The target is an integrase from Gammaproteobacteria.

Target sequence: MAEYASEMRLYDPETQERLYLDAGERERFLEAADRLESRKHCLLCEVVHWTGCRISEALELTPRRIDVEKRVIRYRTIKKRKYTRQGELKAPVFRDVPISKELARSLDMCFGVRKARKDRKGLDNPLWHNKSDPKRPVARTTGWRIIKRALDAAKIEGPQATAKGLRHGYAVAMILGGMEVRILKDRLGHESADTTAIYLQVVGEEAHKLDGDAWKKANESWV

Starting minibinder: LSEPSRRFLRQLAAQLRAQGKSEAEVARLVLGFAVILLDLEEDEGSPDDRVDRRMEAGEDDDDDD

Here is the predicted structure of the unmutated complex.
Amino acid sequence: MAEYASEMRLYDPETQERLYLDAGERERFLEAADRLESRKHCLLCEVVHWTGCRISEALELTPRRIDVEKRVIRYRTIKKRKYTRQGELKAPVFRDVPISKELARSLDMCFGVRKARKDRKGLDNPLWHNKSDPKRPVARTTGWRIIKRALDAAKIEGPQATAKGLRHGYAVAMILGGMEVRILKDRLGHESADTTAIYLQVVGEEAHKLDGDAWKKANESWV
Amino acid sequence: LSEPSRRFLRQLAAQLRAQGKSEAEVARLVLGFAVILLDLEEDEGSPDDRVDRRMEAGEDDDDDD
Repeated sequence: MAEYASEMRLYDPETQERLYLDAGERERFLEAADRLESRKHCLLCEVVHWTGCRISEALELTPRRIDVEKRVIRYRTIKKRKYTRQGELKAPVFRDVPISKELARSLDMCFGVRKARKDRKGLDNPLWHNKSDPKRPVARTTGWRIIKRALDAAKIEGPQATAKGLRHGYAVAMILGGMEVRILKDRLGHESADTTAIYLQVVGEEAHKLDGDAWKKANESWV
Repeated sequence: LSEPSRRFLRQLAAQLRAQGKSEAEVARLVLGFAVILLDLEEDEGSPDDRVDRRMEAGEDDDDDD
């Protein structure tokens, strides 16, 4: 499975280079992130790595969006299209992504998440904010530069050496690790990708075998 | 979804079947990679994708430390 995944042609069609981080690269990225001088920068790298979010989504995080006790981060899903077919601005969409106890604790220790929520002070201030205005998040390019520093330190070079490569490396790891497709869609913020039509186009005649196998099992199962 | 992506998914399905995976496992993996490929294709030209390209070119337009 892992060897086939590395051959799966999630590659740049012109250069044939892989477009996501593989397991070894993800491990090296985390090790390099731990060596960054700034703890806040290290945690940005970890958040992107462990949750597969877009960099823009991570940079919007505030104490309100992190539930340390439930170990959940709430992201506002960044959409490519801002408007409906009728030209109306789309309503914000959110998703909850679970995180480890260790990551939740690290975020709380570094940014005072629970204190901000208890005191109702700074609750909507970005974790990674402009130096002169704590209500303004750092620019996307600043966030990208932080990620790139860890990638460079990890000696990860090529088209996969991006925040996008981290996100898709997360997605590949999750699906190979057994995550259900519906859950993966939710983690990536895909609200209604039509994957059923793609499945039928891809598997053709073998799609009918899936139904037939289910009927056979239902008729033969006595529980 | 592009034709190269569809060709990849067909090859994946065939290889998983050759490994003896059940049709349910084939469906899960093929659909999962379809989601990933859609995310990759939809992200082309997005704000985050443009930042990635700009930073590859060495631009630094941020006044934040």

Every structure and binding outcome described here was computed, not measured.

When introduced into this binder, L12E and L38V were predicted to impair binding. Binder Leu12 had rested against target Met8, whereas glutamate found no steady partner, and the shorter Val38 touched target Thr195 instead of Ile198. Losing hydrophobic contact probably hurt, though neither replacement was tested alone. The starting design remained the incumbent.

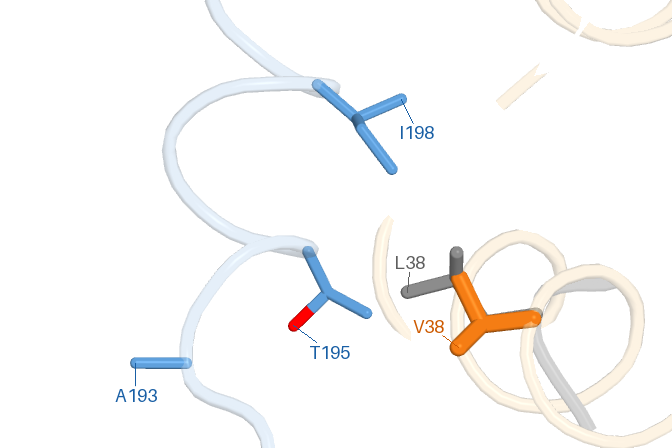
L38V, with the old side chain in gray, the new one in orange, and target Ala193, Thr195 and Ile198 in blue. Dashes in these pictures mark polar contacts in a single prediction; the discussion ignores those that don't recur across predictions.

Introducing S46T and D52E raised the predicted affinity, and both were carried forward. In the binder's third helix, Asp52 had hydrogen-bonded to target Trp144. The longer glutamate reached target Thr162 and formed a salt bridge with Lys164. In the preceding binder loop, Thr46 met target Lys80, where serine had made no lasting contact.

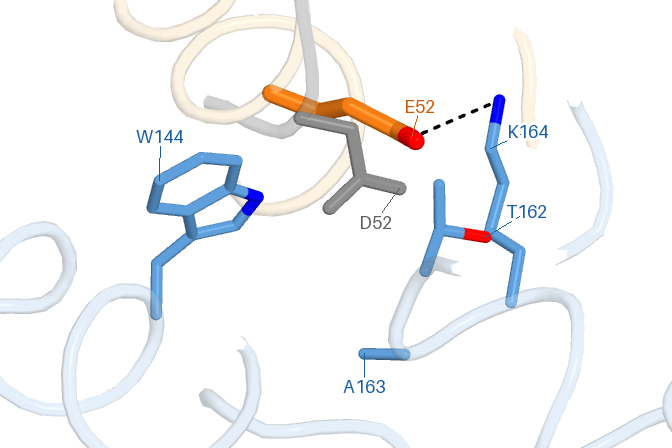
D52E beside target Trp144, Thr162, Ala163 and Lys164.

Predicted binding after R17K, L31Q, E44A and E56F improved, making this the incumbent. In the binder's second helix, Gln31 kept leucine's contacts with target Val181, Thr195 and Tyr199 while adding hydrogen bonds to Thr195 and Thr196. Binder Phe56 settled against target Thr162, which glutamate had only grazed, and Ala44 made a backbone hydrogen bond to target Lys80. Together these gains apparently outweighed the losses, which included binder Arg17's contact with target Glu206 and binder Glu52's salt bridge.

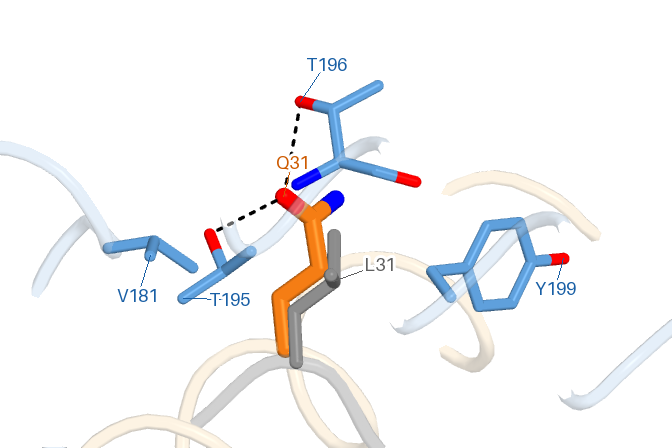
L31Q among target Val181, Thr195, Thr196 and Tyr199.

V51R and M55F were evaluated next, and the prediction was favorable, so both stayed. Binder Phe55 kept methionine's contacts with target Trp144 and Arg145 and added Lys148, plausibly because a flat ring suits tryptophan and the long stems of basic side chains. Binder Arg51 still touched target Trp144, but put a positive charge near Arg140. Binder Glu52 also regained its salt bridge.

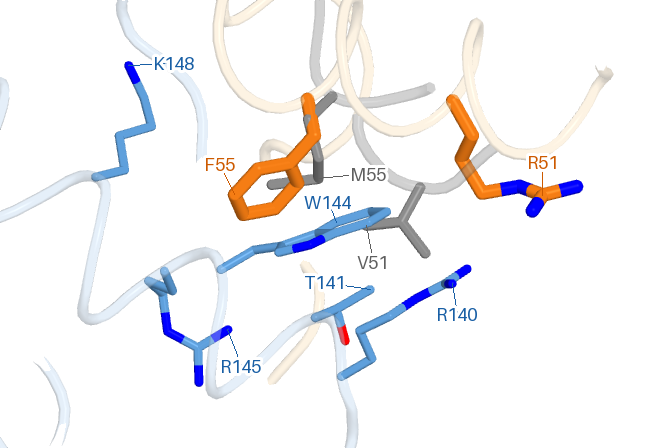
M55F and V51R with target Arg140, Thr141, Trp144, Arg145 and Lys148.

When introduced into the incumbent, R28N and R53E had no clear effect on predicted binding and were not kept. Binder Arg28 had hydrogen-bonded to the target backbone at Ile175 and Met179, and asparagine did a similar job at Met179 and Val181. Binder position 53 had no steady contact before or after.

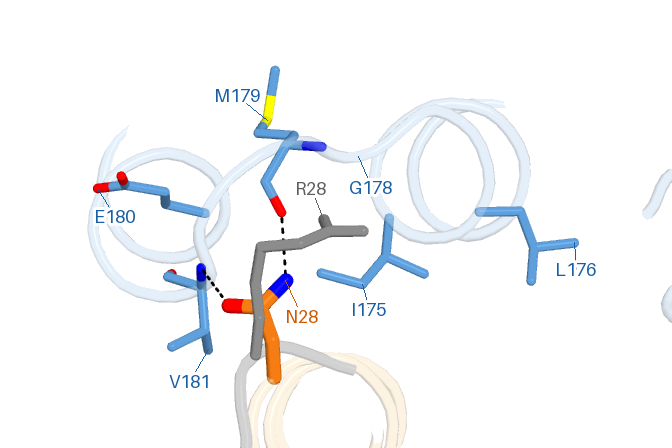
R28N near target Ile175, Met179, Glu180 and Val181.

Introducing R51V and E59L left the predicted affinity about the same, and the incumbent stood. Valine at binder position 51 touched target Trp144 as arginine had, while position 59 stayed out of contact. Since undoing V51R cost little, M55F probably supplied that pair's earlier gain.

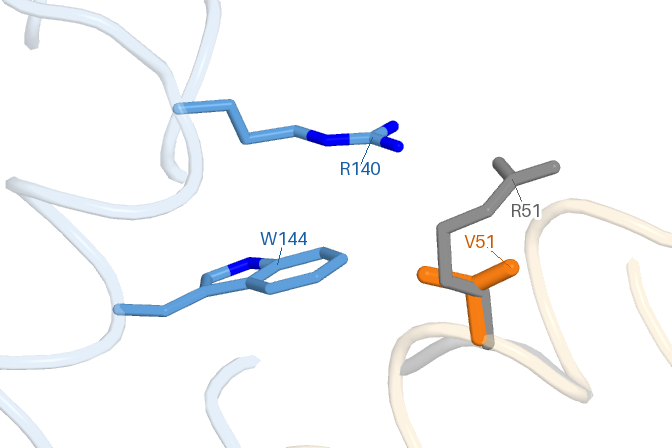
R51V beside target Arg140 and Trp144.

Modelled binding after R10K and R28G was reduced, so both were dropped. Binder Lys10 preserved arginine's salt bridge to target Glu205, though with less packing. Binder Gly28 only brushed target Val181 and had no side chain to hydrogen-bond with the target backbone, which seems the likelier cause.

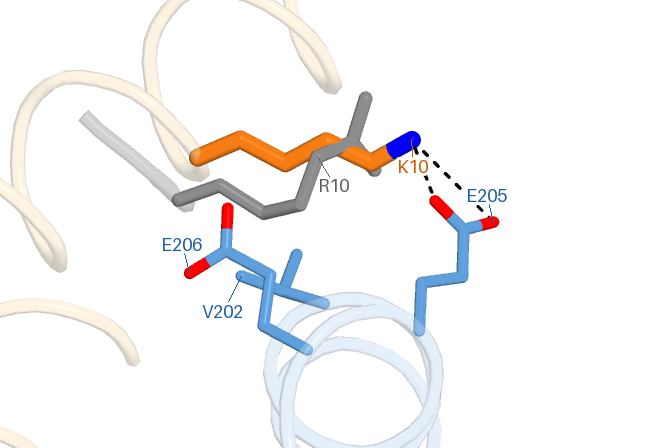
R10K with target Val202, Glu205 and Glu206.

V35R and L38F were evaluated together, and the computed call was strongly unfavorable. Binder Val35 had nestled against target Leu184, Lys185 and His190, and binder Leu38 against target Ile198. Neither replacement held a contact, and the binder shifted. Both were probably too bulky, with arginine also bringing a positive charge toward target Lys185. The incumbent stayed.

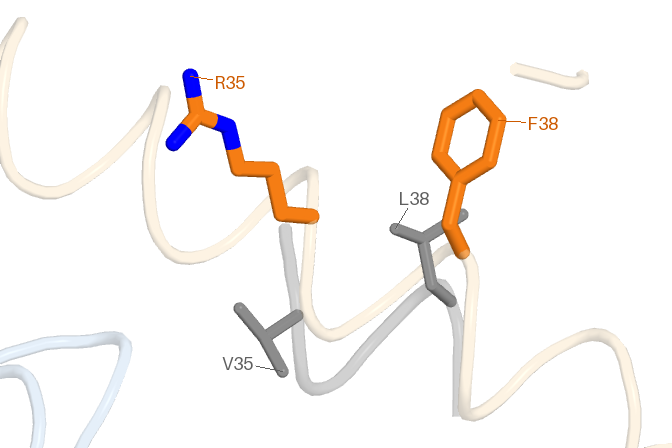
V35R and L38F, with the old binder superimposed on the new pose.

When introduced into this binder, R10M, L29I, A34E and F56T severely impaired predicted binding and were discarded. By now binder Phe56 lay in a broad pocket that included target Trp144, Ile147, Leu151 and Thr162, of which threonine reached only Thr162. Binder Met10 lost the salt bridge, Ile29 only skimmed target Ile175 and Leu176, and Glu34 lost alanine's fit against target Thr195 and Ile198. The pose moved, and any of these could have contributed.

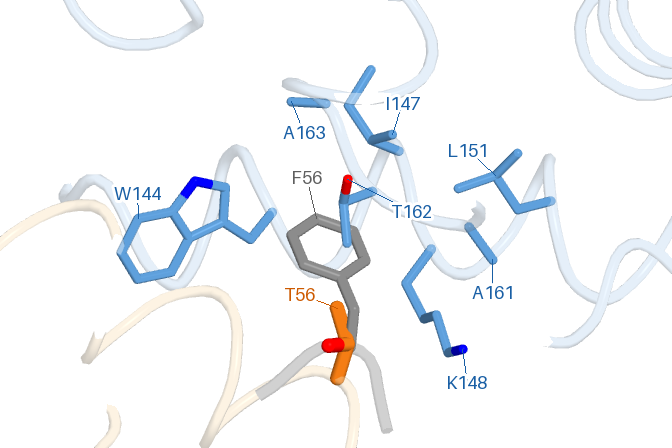
F56T among target Trp144, Ile147, Lys148, Leu151 and Thr162.

Introducing R53N and G58W sharply lowered the predicted affinity, so neither was kept. Binder Arg53 had no steady partner, Gly58 only grazed target Lys148, and neither replacement engaged the target. Yet the binder shifted, and its Asp48 and Asp49 lost their salt bridges. The local contacts don't explain this, although the loop may need glycine's flexibility.

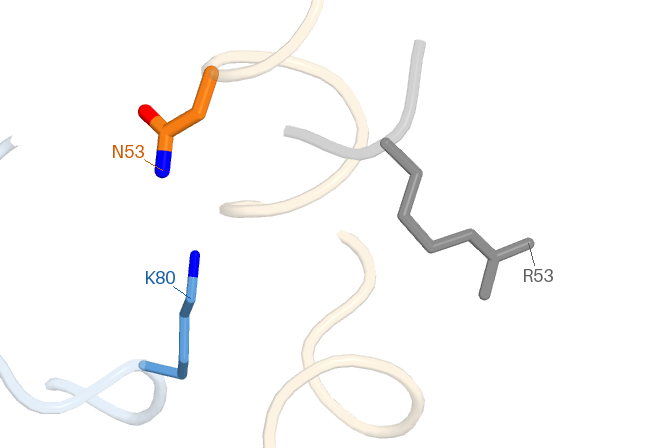
R53N and target Lys80, with the old binder superimposed on the new pose.

Binding after V30W and E52I was predicted to be weaker, leaving the incumbent in place. Binder Val30 had leaned on target Tyr199, which the much larger tryptophan failed to hold. Binder Ile52 still touched target Trp144, but could not reproduce glutamate's salt bridge to Lys164 or its hydrogen bonds to the backbone of Ala163 and Lys164.

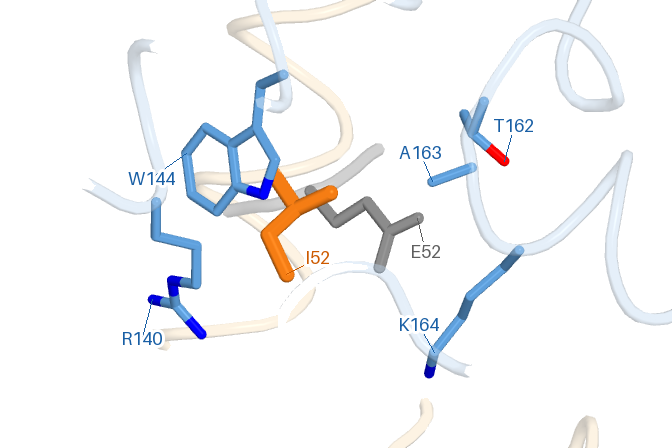
E52I beside target Trp144, Thr162, Ala163 and Lys164.

The next step evaluated V35D, E42Y, R53H and F55Y, and the prediction was strongly unfavorable. No reliable binding arrangement emerged, so the new contacts could not be read. One suspect is the charge placed at binder position 35, where valine had sat against target Leu184. All four were dropped.

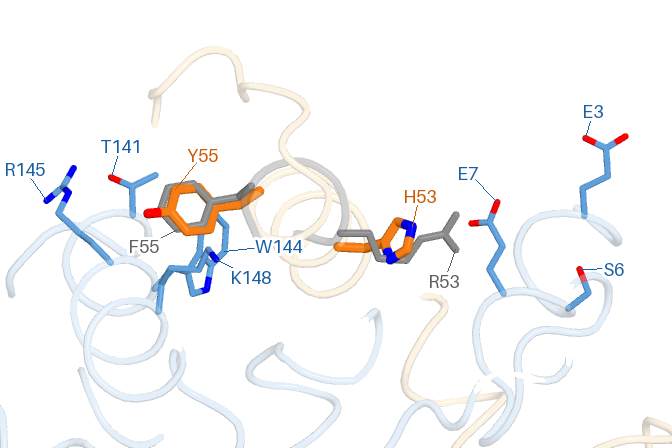
F55Y and R53H with target residues including Trp144, Arg145 and Lys148.

When introduced together, R10W, V30M, I36H and R50K greatly impaired modelled binding and were rejected. Binder His36 touched the same target residues as isoleucine (Leu10, His168, Ala171 and Val172), but a polar ring may suit that largely hydrophobic site poorly. Nearby, binder Asp39 lost its hydrogen bond to target His168. Binder Trp10 gave up the salt bridge to target Glu205, while binder Met30 still reached target Tyr199 and position 50 remained free.

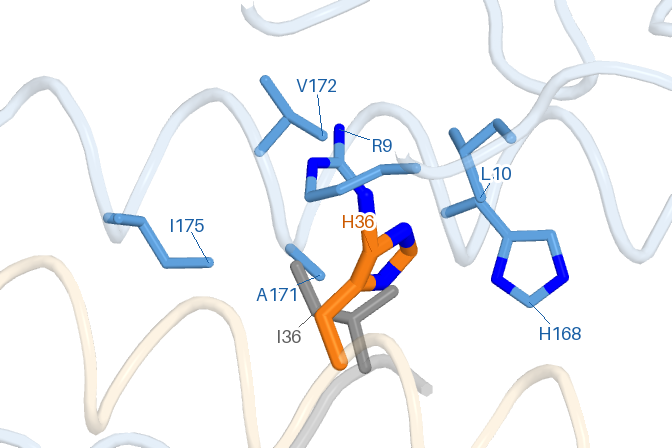
I36H among target Leu10, His168, Ala171 and Val172.

Introducing V35H, E41N, F56T and G58E lowered the expected affinity drastically, and the incumbent held. The variant could not be placed on the target with confidence. Removing the binder's well-packed Val35 and Phe56 is a plausible cause, since its Glu41 and Gly58 had made little or no contact.

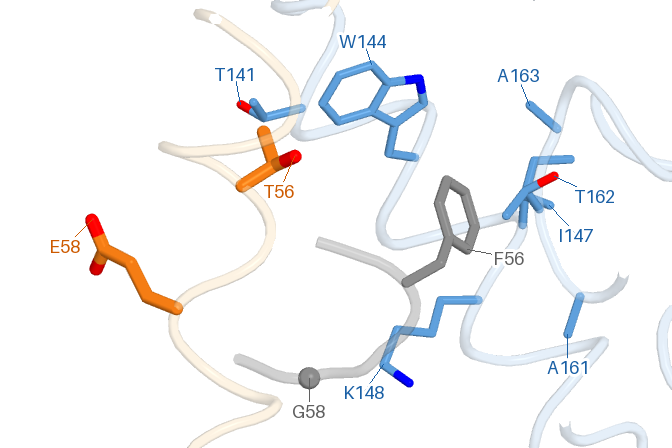
F56T and G58E near target Trp144, Lys148 and Thr162, with the variant laid onto the earlier pose.

Computed binding after A34F, R51M, F55G and D65E was greatly reduced, and none was retained. Binder Gly55 lost all of phenylalanine's packing against target Trp144, Arg145 and Lys148, and the pose shifted. Binder Phe34 kept alanine's partners, though its bulk may have displaced the helix. Binder Met51 still touched target Trp144, and position 65 stayed unengaged.

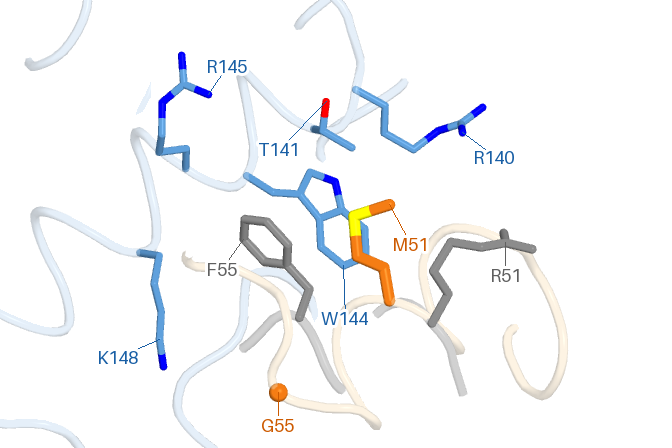
R51M and F55G with target Arg140, Thr141, Trp144, Arg145 and Lys148.

R6L and R53N were evaluated as a pair, and the predicted effect was unfavorable, so both were dropped. Binder Leu6 sat more firmly on target Gln201 than arginine had, and the previously free position 53 hydrogen-bonded to target Arg140. However, binder Glu52 lost its salt bridge and Phe56 lost its backbone hydrogen bond to target Lys148, suggesting that the new contacts came at the expense of better ones.

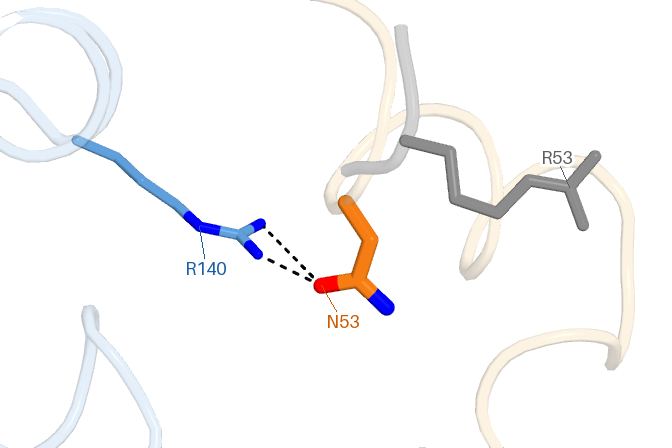
R53N and target Arg140, with the old binder superimposed on the new pose.

When introduced into this binder, L29M and I36Y were predicted to impair binding severely, and neither was kept. Binder Tyr36 left isoleucine's site for target Val181, Lys185, Leu188 and His190, while position 29 moved from target Ile175 and Leu176 to Gly178 and Glu180. Tyrosine was probably too large for the original site, which would explain why the whole binder shifted.

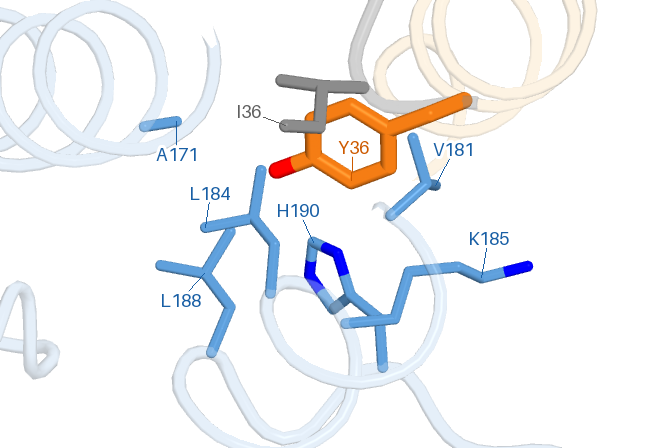
I36Y near target Val181, Lys185, Leu188 and His190, with the old binder superimposed on the new pose.

The best design was therefore the incumbent from the fourth step, carrying R17K, L31Q, E44A, S46T, V51R, D52E, M55F and E56F. It was predicted to bind far better than the start, with a confidently modelled interface.

Final sequence: LSEPSRRFLRQLAAQLKAQGKSEAEVARLVQGFAVILLDLEEDAGTPDDRRERRFFAGEDDDDDD

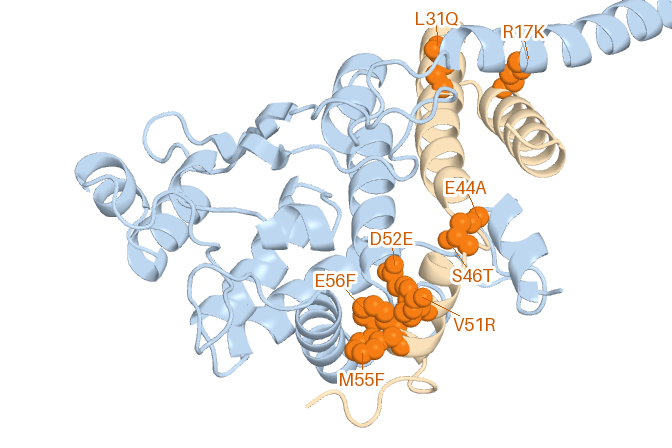
The final complex, with the target in pale blue, the binder in pale orange, and side chains that differ from the start as orange spheres.

For this target, the predictions favor a binder whose second helix presents a closely fitted hydrophobic face: Leu29 and Phe33 against target Ile175 and Leu176, a small Ala34, and aliphatic side chains at positions 30, 35, 36 and 38. Polar residues suit that helix where they have partners, as with binder Gln31 at target Thr195 and Thr196, binder Asp39 at target Arg54 and Arg167, and an arginine or asparagine at position 28 that reaches the target backbone.

On the binder's third helix, they favor phenylalanines at positions 55 and 56 around target Trp144 and Lys148, with Glu52 and nearby aspartates facing target Lys164 and Arg140. Position 51 accepted either valine or arginine. Most replacements came in groups, so individual blame is uncertain, but the predictions argue against bulky or charged residues at binder positions 34 to 36, against stripping the rings from 55 and 56, and against removing the polar side chains at 28 and 52.